Computational notebook: substitutions in a 93-residue minibinder against a bacterial thioesterase domain protein

The target was a thioesterase domain-containing protein from Caenispirillum salinarum, possibly one domain of a longer chain: MSRRGDDPAALAETLRLLHGMGFHRWAGMTAPERAADGSVSVTIKAEGEAVMPFGGLHGGVLTGLYEFPALAALLPELAPDEWAVTADVHARNIGAVRTGDTVTITGRLVKRGRGIAFVEAEARVSDRLVGRASITKAIVPSPDVLKPG
The binder at the outset was a 93-residue minibinder: SVLAAAEEFLEEANEDGPDLDEVFLELLTSAFEYFEDNADDNSEQEEEFLDRVGRVMFAAIRVRAAGGEGATEEEHEELRDAVQDLRDFVENN

In silico complex, binder last:
């Protein structure tokens, strides 16, 4: 296999393990869904400890939540011995996320180069854009625990 | 331009200058904006450009992580070579 996307079962298992991480469980993040264009979406509900005292989703929580769908969109293009770590997240808060809103967060691969990849993510409440992020990933050797198989 | 940002990073890294983080951010921003704006260009020339930019950025990440003066001579040499290779490509295409 020359890319992780060439083994859908192994890719799905890796995504399942990542989705199950504590921050994602704390946020109530739904299982990732991949679209035909390769983008990956998850949802969260703006509730509980992620909501500020005067209402609304904490902006820093949203910033952290871009990471998983962005990585999920990139993963099929990585070799089995490759991983990607974040070098930069540039997040822009655009619209309000109110308590009780369901936020859809979608990651999309922009370009993958030799040692670097450019990924973007956006957050929407229904059709309303509420945030965007530009994410630069450095391609590094995969830790053994993150290798497929 | 991505090349201009790469050259500024190289210069700052060579001088162990105080602005290394700033010029690194400019390099990241320039590259991201370029490839976002040109995402639909899948030509062989664009792929060659992306490979060279990626080499520069990876080398820059390593030098910046070492704090400039903590980077080895081999890391500095790779950054110089990557920037030169990018420059040569841009000048010939």

The site considered here was a patch of neighboring strands and a loop on the target. The strands supplied Ala87, Asp88, His90, Arg108, Val110, Lys111, Arg112, Ile116, Phe118, Val119, Glu120, Ser134, Ile135, Thr136 and Ala138; the loop supplied Gly113, Arg114 and Gly115. It therefore combined a nonpolar strip, centered on Ile116 and Phe118, with several positive charges and two negative ones. On the binder, the residues changed below lay in helix 2, helix 3 and the loop between them.

Structures and binding changes alike were computed, and no experiment has checked them. The starting design had no reliably modelled placement on the target, so its contacts could not be read. It served as the first current lead, and each variant was compared with the lead of the moment.

The first variant was M57H, in helix 3. So here's the deal with it: it was predicted to bind the target worse than the current lead, which was kept. The substitution exchanged a flexible, nonpolar side chain for a polar ring. Lost nonpolar surface may have hurt, but neither design was placed reliably enough to show what residue 57 touched.

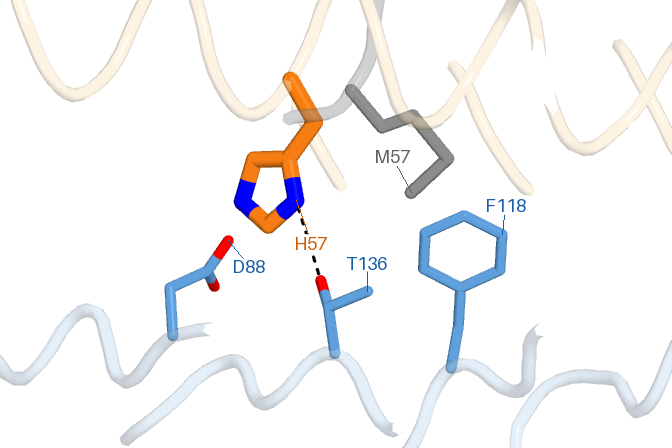
Close-up of M57H, with the old side chain gray, the new one orange and target residues Asp88, Phe118 and Thr136 blue; the old binder is laid onto the new pose. Only one of the repeated predictions is pictured each time, with dashes for its possible hydrogen bonds; the text follows the consensus of the predictions, so the two can differ.

The next variant paired F32I, in helix 2, with R55M, in helix 3. It seems that the pair would bind less strongly than the current lead, by prediction, and it was not carried forward. Phe32 lost its aromatic ring and Arg55 its positive charge. With no dependable contacts before or after, the result could not be explained or assigned to either substitution.

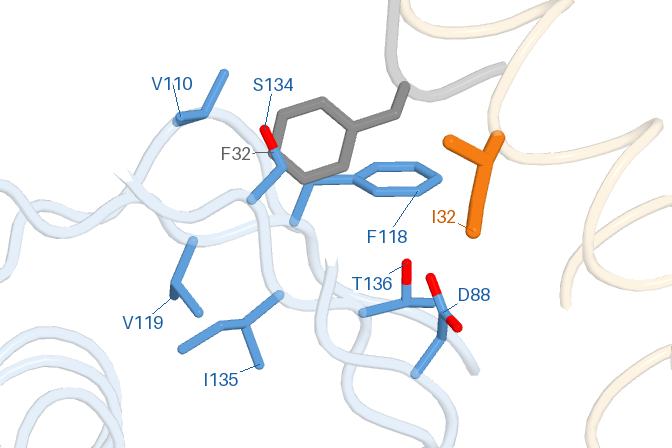
Close-up of the F32I substitution, with target residues including Val110, Phe118, Val119, Ser134 and Ile135.

F32R returned to the same helix 2 position alone. Relative to the current lead, it was likely detrimental to binding, according to the prediction, and the lead stayed in place. Arginine put a positive charge where an aromatic ring had been. On a site already holding several arginines and a lysine, repulsion is a plausible cause, though the modelled placement was too uncertain to test it.

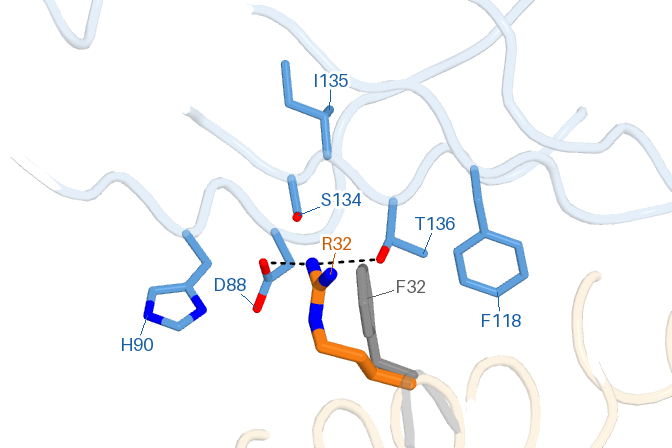
Close-up of F32R, with the old binder laid onto the new pose and target residues including His90, Phe118, Ser134 and Ile135.

M57Q came next, again in helix 3. The deal with this variant was a predicted loss of binding against the current lead, which remained unchanged. Glutamine is similar in length to methionine but carries a polar amide. The penalty may reflect that polarity, as it may have for histidine here, but again there was no trustworthy interface from which to judge.

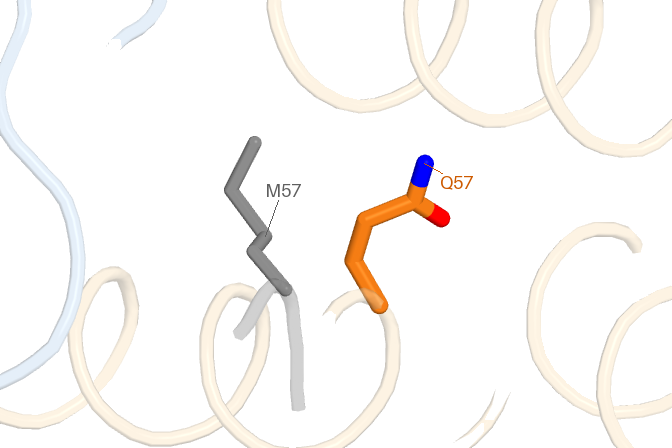
Close-up of M57Q, with the old binder laid onto the new pose and no target residue close enough to be drawn.

A31E changed a small helix 2 residue into a longer, negatively charged one. It seems, from the prediction, that this variant would bind less strongly than the current lead, so Ala31 was retained. A negative charge might have been expected to suit the basic parts of the site, yet it did not help here. The uncertain placements gave no reason why.

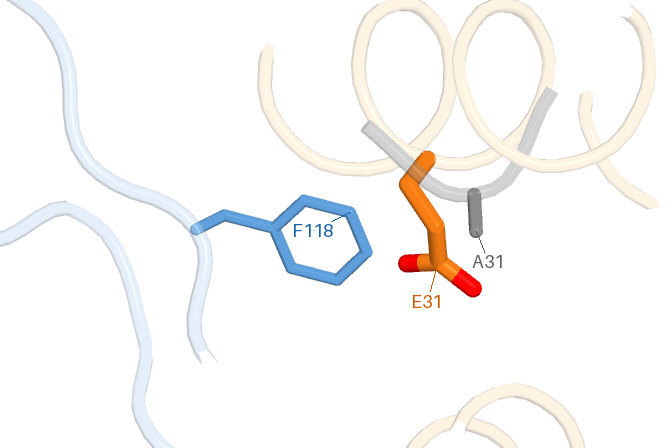
Close-up of A31E, with target residue Phe118 drawn.

The next variant combined L50R and D51W, adjacent substitutions in helix 3. Together they were likely detrimental to binding relative to the current lead, as computed, and neither was kept. The pair added a positive charge and removed a negative one, a poor direction for a site rich in basic residues. That is only an inference, since no contacts could be read, and the two effects were not separated.

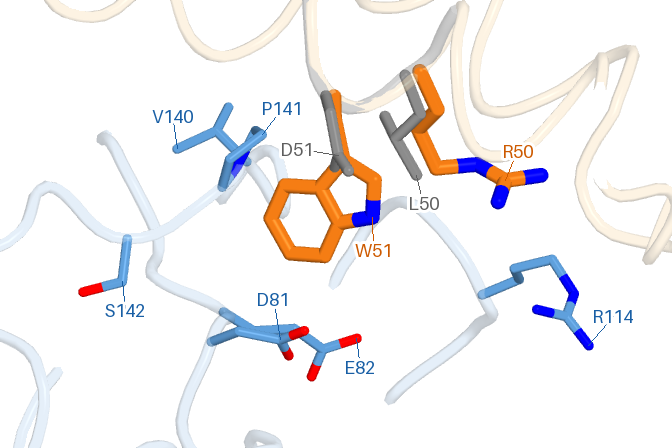
Close-up of L50R and D51W, with the old binder laid onto the new pose and target residues including Asp81, Glu82 and Arg114.

E36F replaced a charged helix 2 side chain with an aromatic one. So here's the deal: the variant was predicted to bind worse than the current lead, and Glu36 stayed. The substitution gave up a negative charge that could have paired with a basic target residue. Whether Glu36 actually made such a pair could not yet be seen, because the placement was still unreliable.

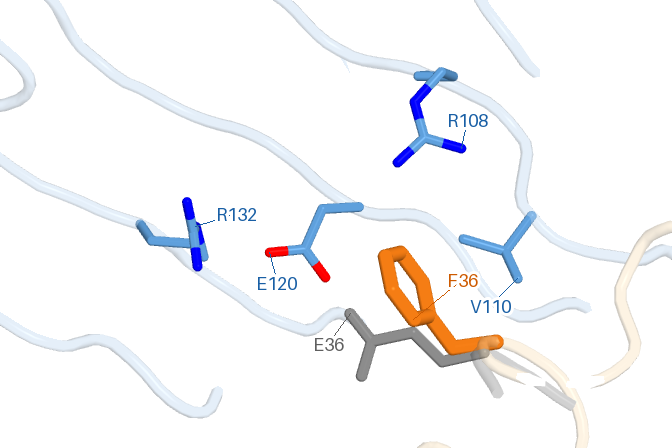
Close-up of E36F, with target residues Arg108, Val110, Glu120 and Arg132.

D41Y lay in the loop between helices 2 and 3. It seems that this variant would bind far more strongly than the current lead, by prediction, and it became the new lead. Its interface could now be read with confidence: the backbone of Tyr41 made a hydrogen bond to the target's Lys111. No contact of the tyrosine ring itself was recorded, so the contacts did not explain why this side chain helped.

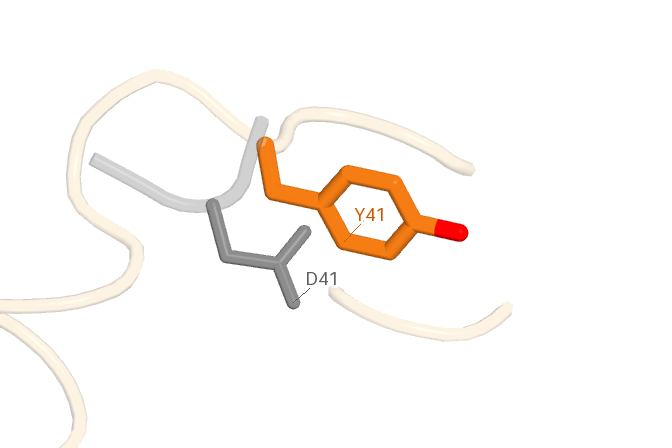
Close-up of D41Y, with no target residue close enough to be drawn.

L25E and E36D were then made together in helix 2, on the lead carrying Tyr41. The pair was likely detrimental to binding relative to that lead, according to the prediction, and was dropped. Leu25 had packed against His90; Glu25 kept that contact and added a hydrogen bond to His90 and a salt bridge with Arg92. Glu36, however, had held a salt bridge with Arg108, and Asp36 made no steady contact. Elsewhere, Leu28 gained packing on Ser134 and Glu46 a salt bridge with Lys111, while Phe32 lost Ile135 and the backbones of Ala39 and Tyr41 lost their hydrogen bonds to Lys111. Aspartate's shorter side chain may account for the lost Arg108 pairing, but the overall result belongs to the pair.

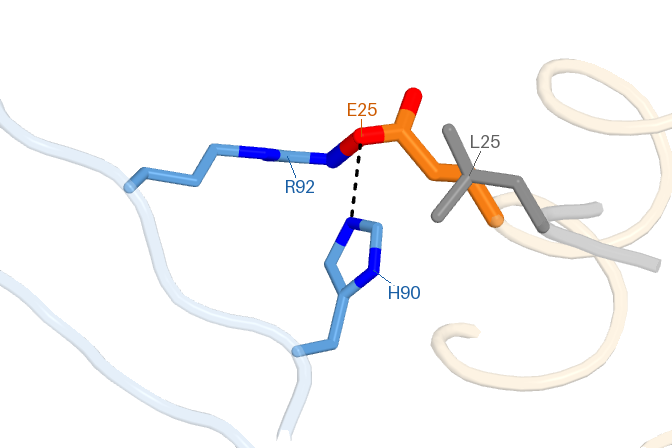
Close-up of L25E, with target residues His90 and Arg92.

A39S was a small substitution in the loop, adding a hydroxyl group. The deal with this variant was a large predicted loss of binding against the current lead, and Ala39 was kept. The backbone of Ala39 had been hydrogen-bonded to Lys111; with Ser39 the modelled placement was no longer dependable, so its replacement contacts were unknown. Nothing in the earlier contacts showed why so modest a change should cost so much.

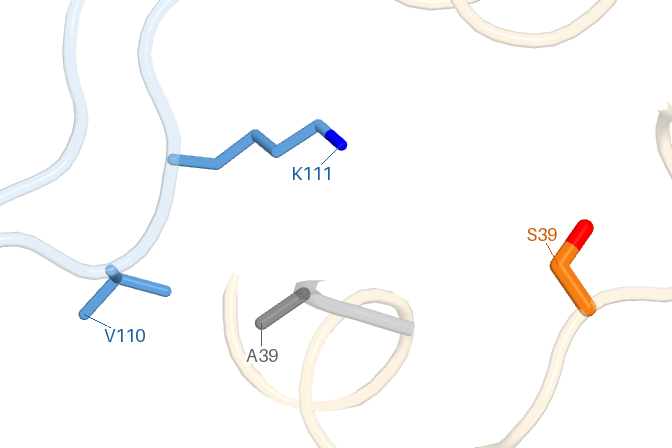
Close-up of A39S, with the variant laid onto the earlier design's pose and target residues Val110 and Lys111.

M57V tested a shorter nonpolar side chain in helix 3. It seems that this variant would bind less strongly than the current lead, as predicted, so Met57 remained. The methionine had packed on both Ile116 and Phe118 of the target, whereas Val57 reached only Ile116. The neighboring Phe58 also lost its packing on Lys137. Valine is nonpolar too, so its smaller size is the likelier problem here.

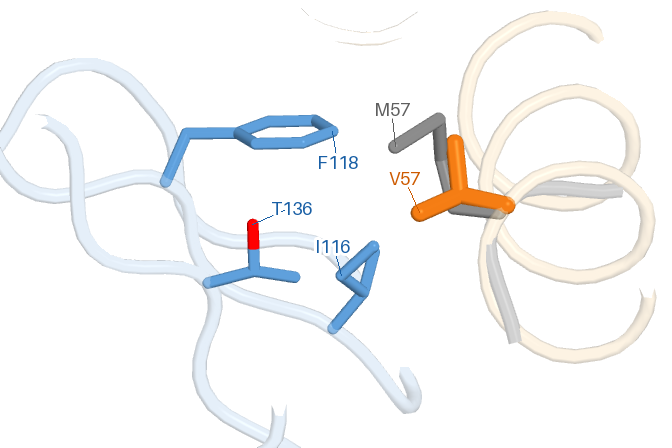
Close-up of M57V, with target residues Ile116, Phe118 and Thr136.

L50V made a similar shortening elsewhere in helix 3. It was likely beneficial for binding relative to the current lead, by prediction, and was carried forward. Leu50 had packed on Lys111, Gly113, Ile116 and Phe118; Val50 kept only Lys111 and Gly113. Asp51 gained a side-chain hydrogen bond to the backbone of Arg114, but Ala39 lost its backbone hydrogen bond to Lys111, and Glu47 lost both its packing and its salt bridge with Arg114. The new Asp51 bond may have contributed, though the contacts as a whole did not clearly account for the gain.

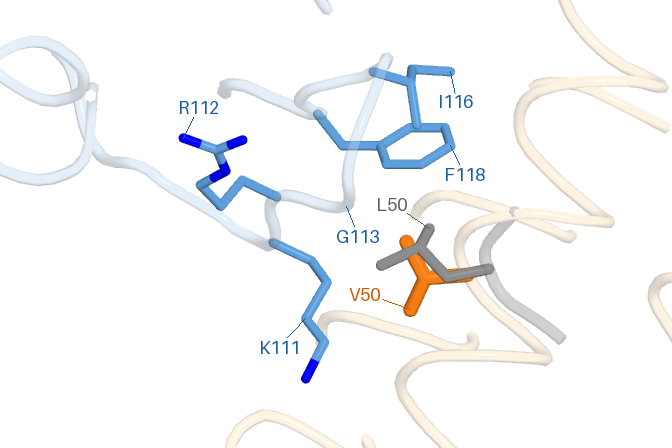
Close-up of L50V, with target residues Lys111, Arg112, Gly113, Ile116 and Phe118.

The next variant joined Y41D, in the loop, to F58L, in helix 3. So here's the deal with the pair: it was predicted to bind better than the current lead, and both substitutions were carried forward. Asp41 kept the backbone hydrogen bond to Lys111 that Tyr41 had made. Phe58 had packed on Ala87, Gly115, Ile116 and Ala138; Leu58 retained Ile116 and Ala138, while Ile61 took up packing on Ala87. The smaller leucine may have made room for Ile61, but the two substitutions were not tested apart, so neither could be credited alone.

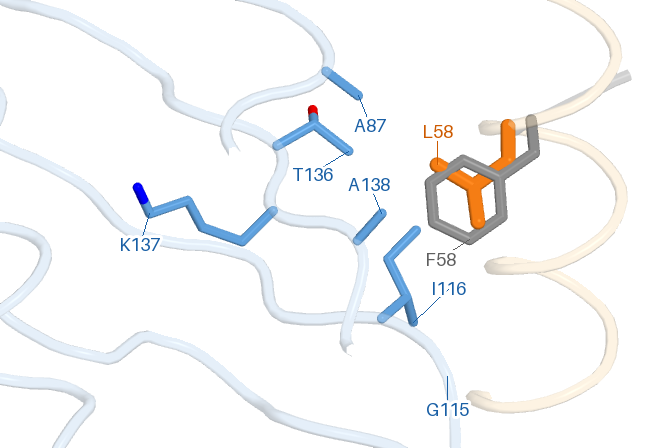
Close-up of the F58L substitution, with target residues including Ala87, Gly115, Ile116 and Ala138.

L28Q put a polar amide into helix 2. It seems, from the prediction, that this variant would bind about as strongly as the current lead, and the lead was left unchanged. Leu28 had packed on His90; Gln28 instead made a hydrogen bond to Asp88. Away from the substitution, Glu48 lost its salt bridge with Arg114. These gains and losses may roughly have offset one another.

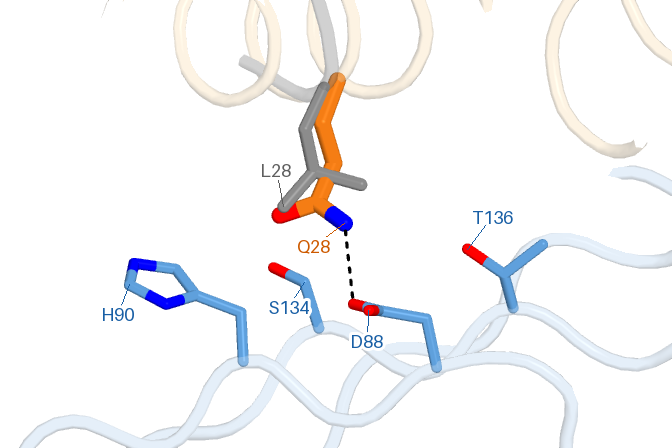
Close-up of L28Q, with target residues Asp88, His90, Ser134 and Thr136.

F32L revisited the helix 2 phenylalanine, now with a readable interface. It was likely strongly detrimental to binding relative to the current lead, as computed, and was not kept. Phe32 had packed on Phe118, Val119, Glu120, Ser134 and Ile135; Leu32 packed only on Val110 and Phe118. Leu28 also lost His90, Val50 lost Gly113 and Leu58 lost Ala138. The likely reason is that leucine, though nonpolar, lacks the broad aromatic face that covered this patch.

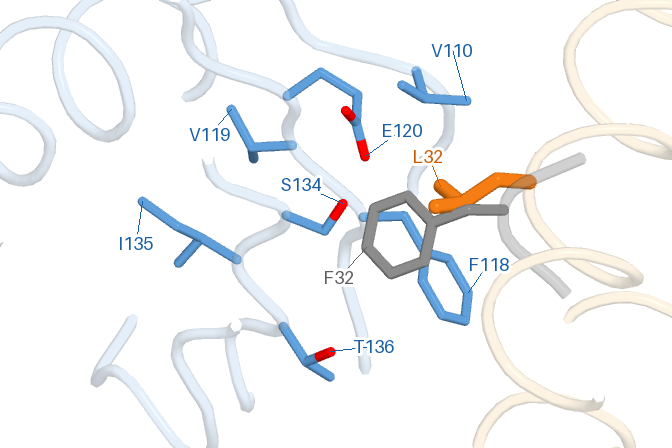
Close-up of F32L, with target residues including Val110, Phe118, Val119, Glu120 and Ile135.

F35E placed a negative charge in helix 2. The deal with this variant was a far weaker predicted binding than the current lead's, and Phe35 stayed. Both side chains packed on Lys111 and Phe118, and no salt bridge to Lys111 was recorded for Glu35. Glu48 lost its salt bridge with Arg114, and Leu58 its packing on Ile116. A charge set against nonpolar Phe118 is a plausible cost.

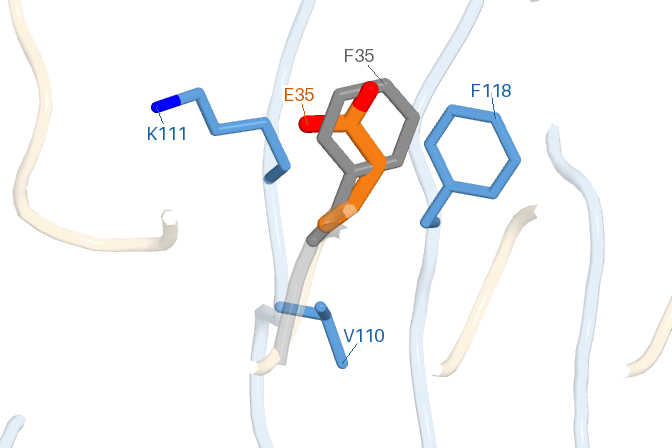
Close-up of F35E, with target residues Val110, Lys111 and Phe118.

F32T replaced the same phenylalanine with a small, partly polar residue. It seems that this variant would bind less strongly than the current lead, by prediction, and Phe32 was retained. Of the five target residues Phe32 had packed on, Thr32 kept only Glu120, and Leu58 again lost Ala138. Lost aromatic surface fits this result as well, although it does not explain why the predicted loss was smaller than with leucine.

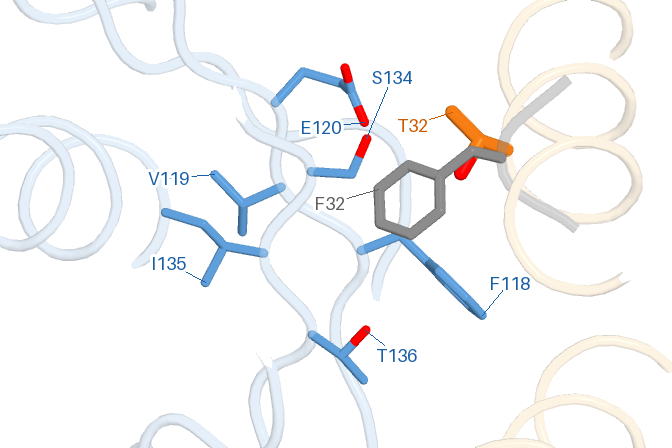
Close-up of F32T, with target residues including Phe118, Val119, Glu120, Ser134 and Ile135.

The overall best was therefore the lead formed by the Y41D and F58L pair. It differed from the starting design only by L50V and F58L, since residue 41 had returned to aspartate, and it was predicted to bind far better than the start: SVLAAAEEFLEEANEDGPDLDEVFLELLTSAFEYFEDNADDNSEQEEEFVDRVGRVMLAAIRVRAAGGEGATEEEHEELRDAVQDLRDFVENN

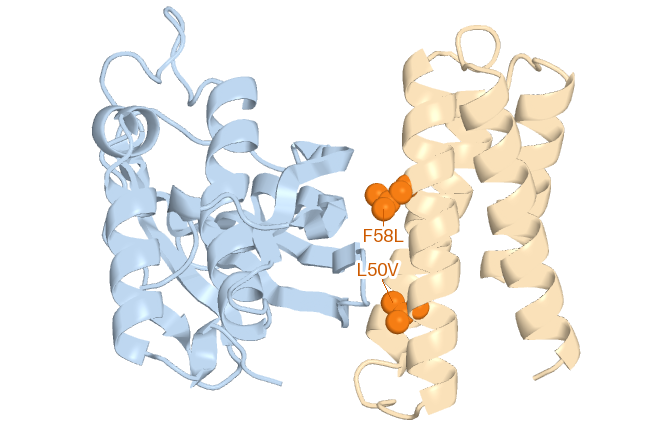
The whole final complex, with the target pale blue, the binder pale orange and the side chains that differ from the start shown as orange spheres.

Taken together, the predictions favored a nonpolar center with acidic residues around it. Phe32 was its clearest requirement: arginine, leucine and threonine were each predicted to be worse, as was isoleucine alongside R55M. An aromatic side chain there covered Phe118, Val119, Glu120, Ser134 and Ile135. Phe35 should likewise stay aromatic rather than become glutamate. Position 57 favored methionine, long and nonpolar enough to reach Ile116 and Phe118; histidine, glutamine and valine all fell short.

Larger was not always better. Valine was favored over leucine at position 50, beside Lys111 and Gly113. Leucine at 58 suited Ile116 and Ala138 in the final design, but its benefit was never separated from that of Y41D. Ile61 completed this side by packing on Ala87, Asp88 and Thr136, though it was never varied.

For the basic residues, the final model used Glu36 with Arg108, and Glu48 and Asp51 with Arg114. Glu36 also sat near the like-charged Glu120, so the position was not ideal, yet phenylalanine was predicted to be worse there, and so was aspartate when paired with L25E. In the loop, Ala39 is best left alone. Position 41 tolerated both tyrosine and aspartate in well-placed models, each bonding to Lys111 through its backbone, so its side-chain preference remains open. Position 28 was permissive, accepting leucine by His90 or glutamine by Asp88.

What the predictions advise against is shrinking or charging the aromatic residues at 32 and 35, shortening or polarizing Met57, and adding positive charge near the target's arginines and lysine. Extra negative charge is no general remedy either, as A31E and F35E showed: it appears useful only where a basic partner is within reach.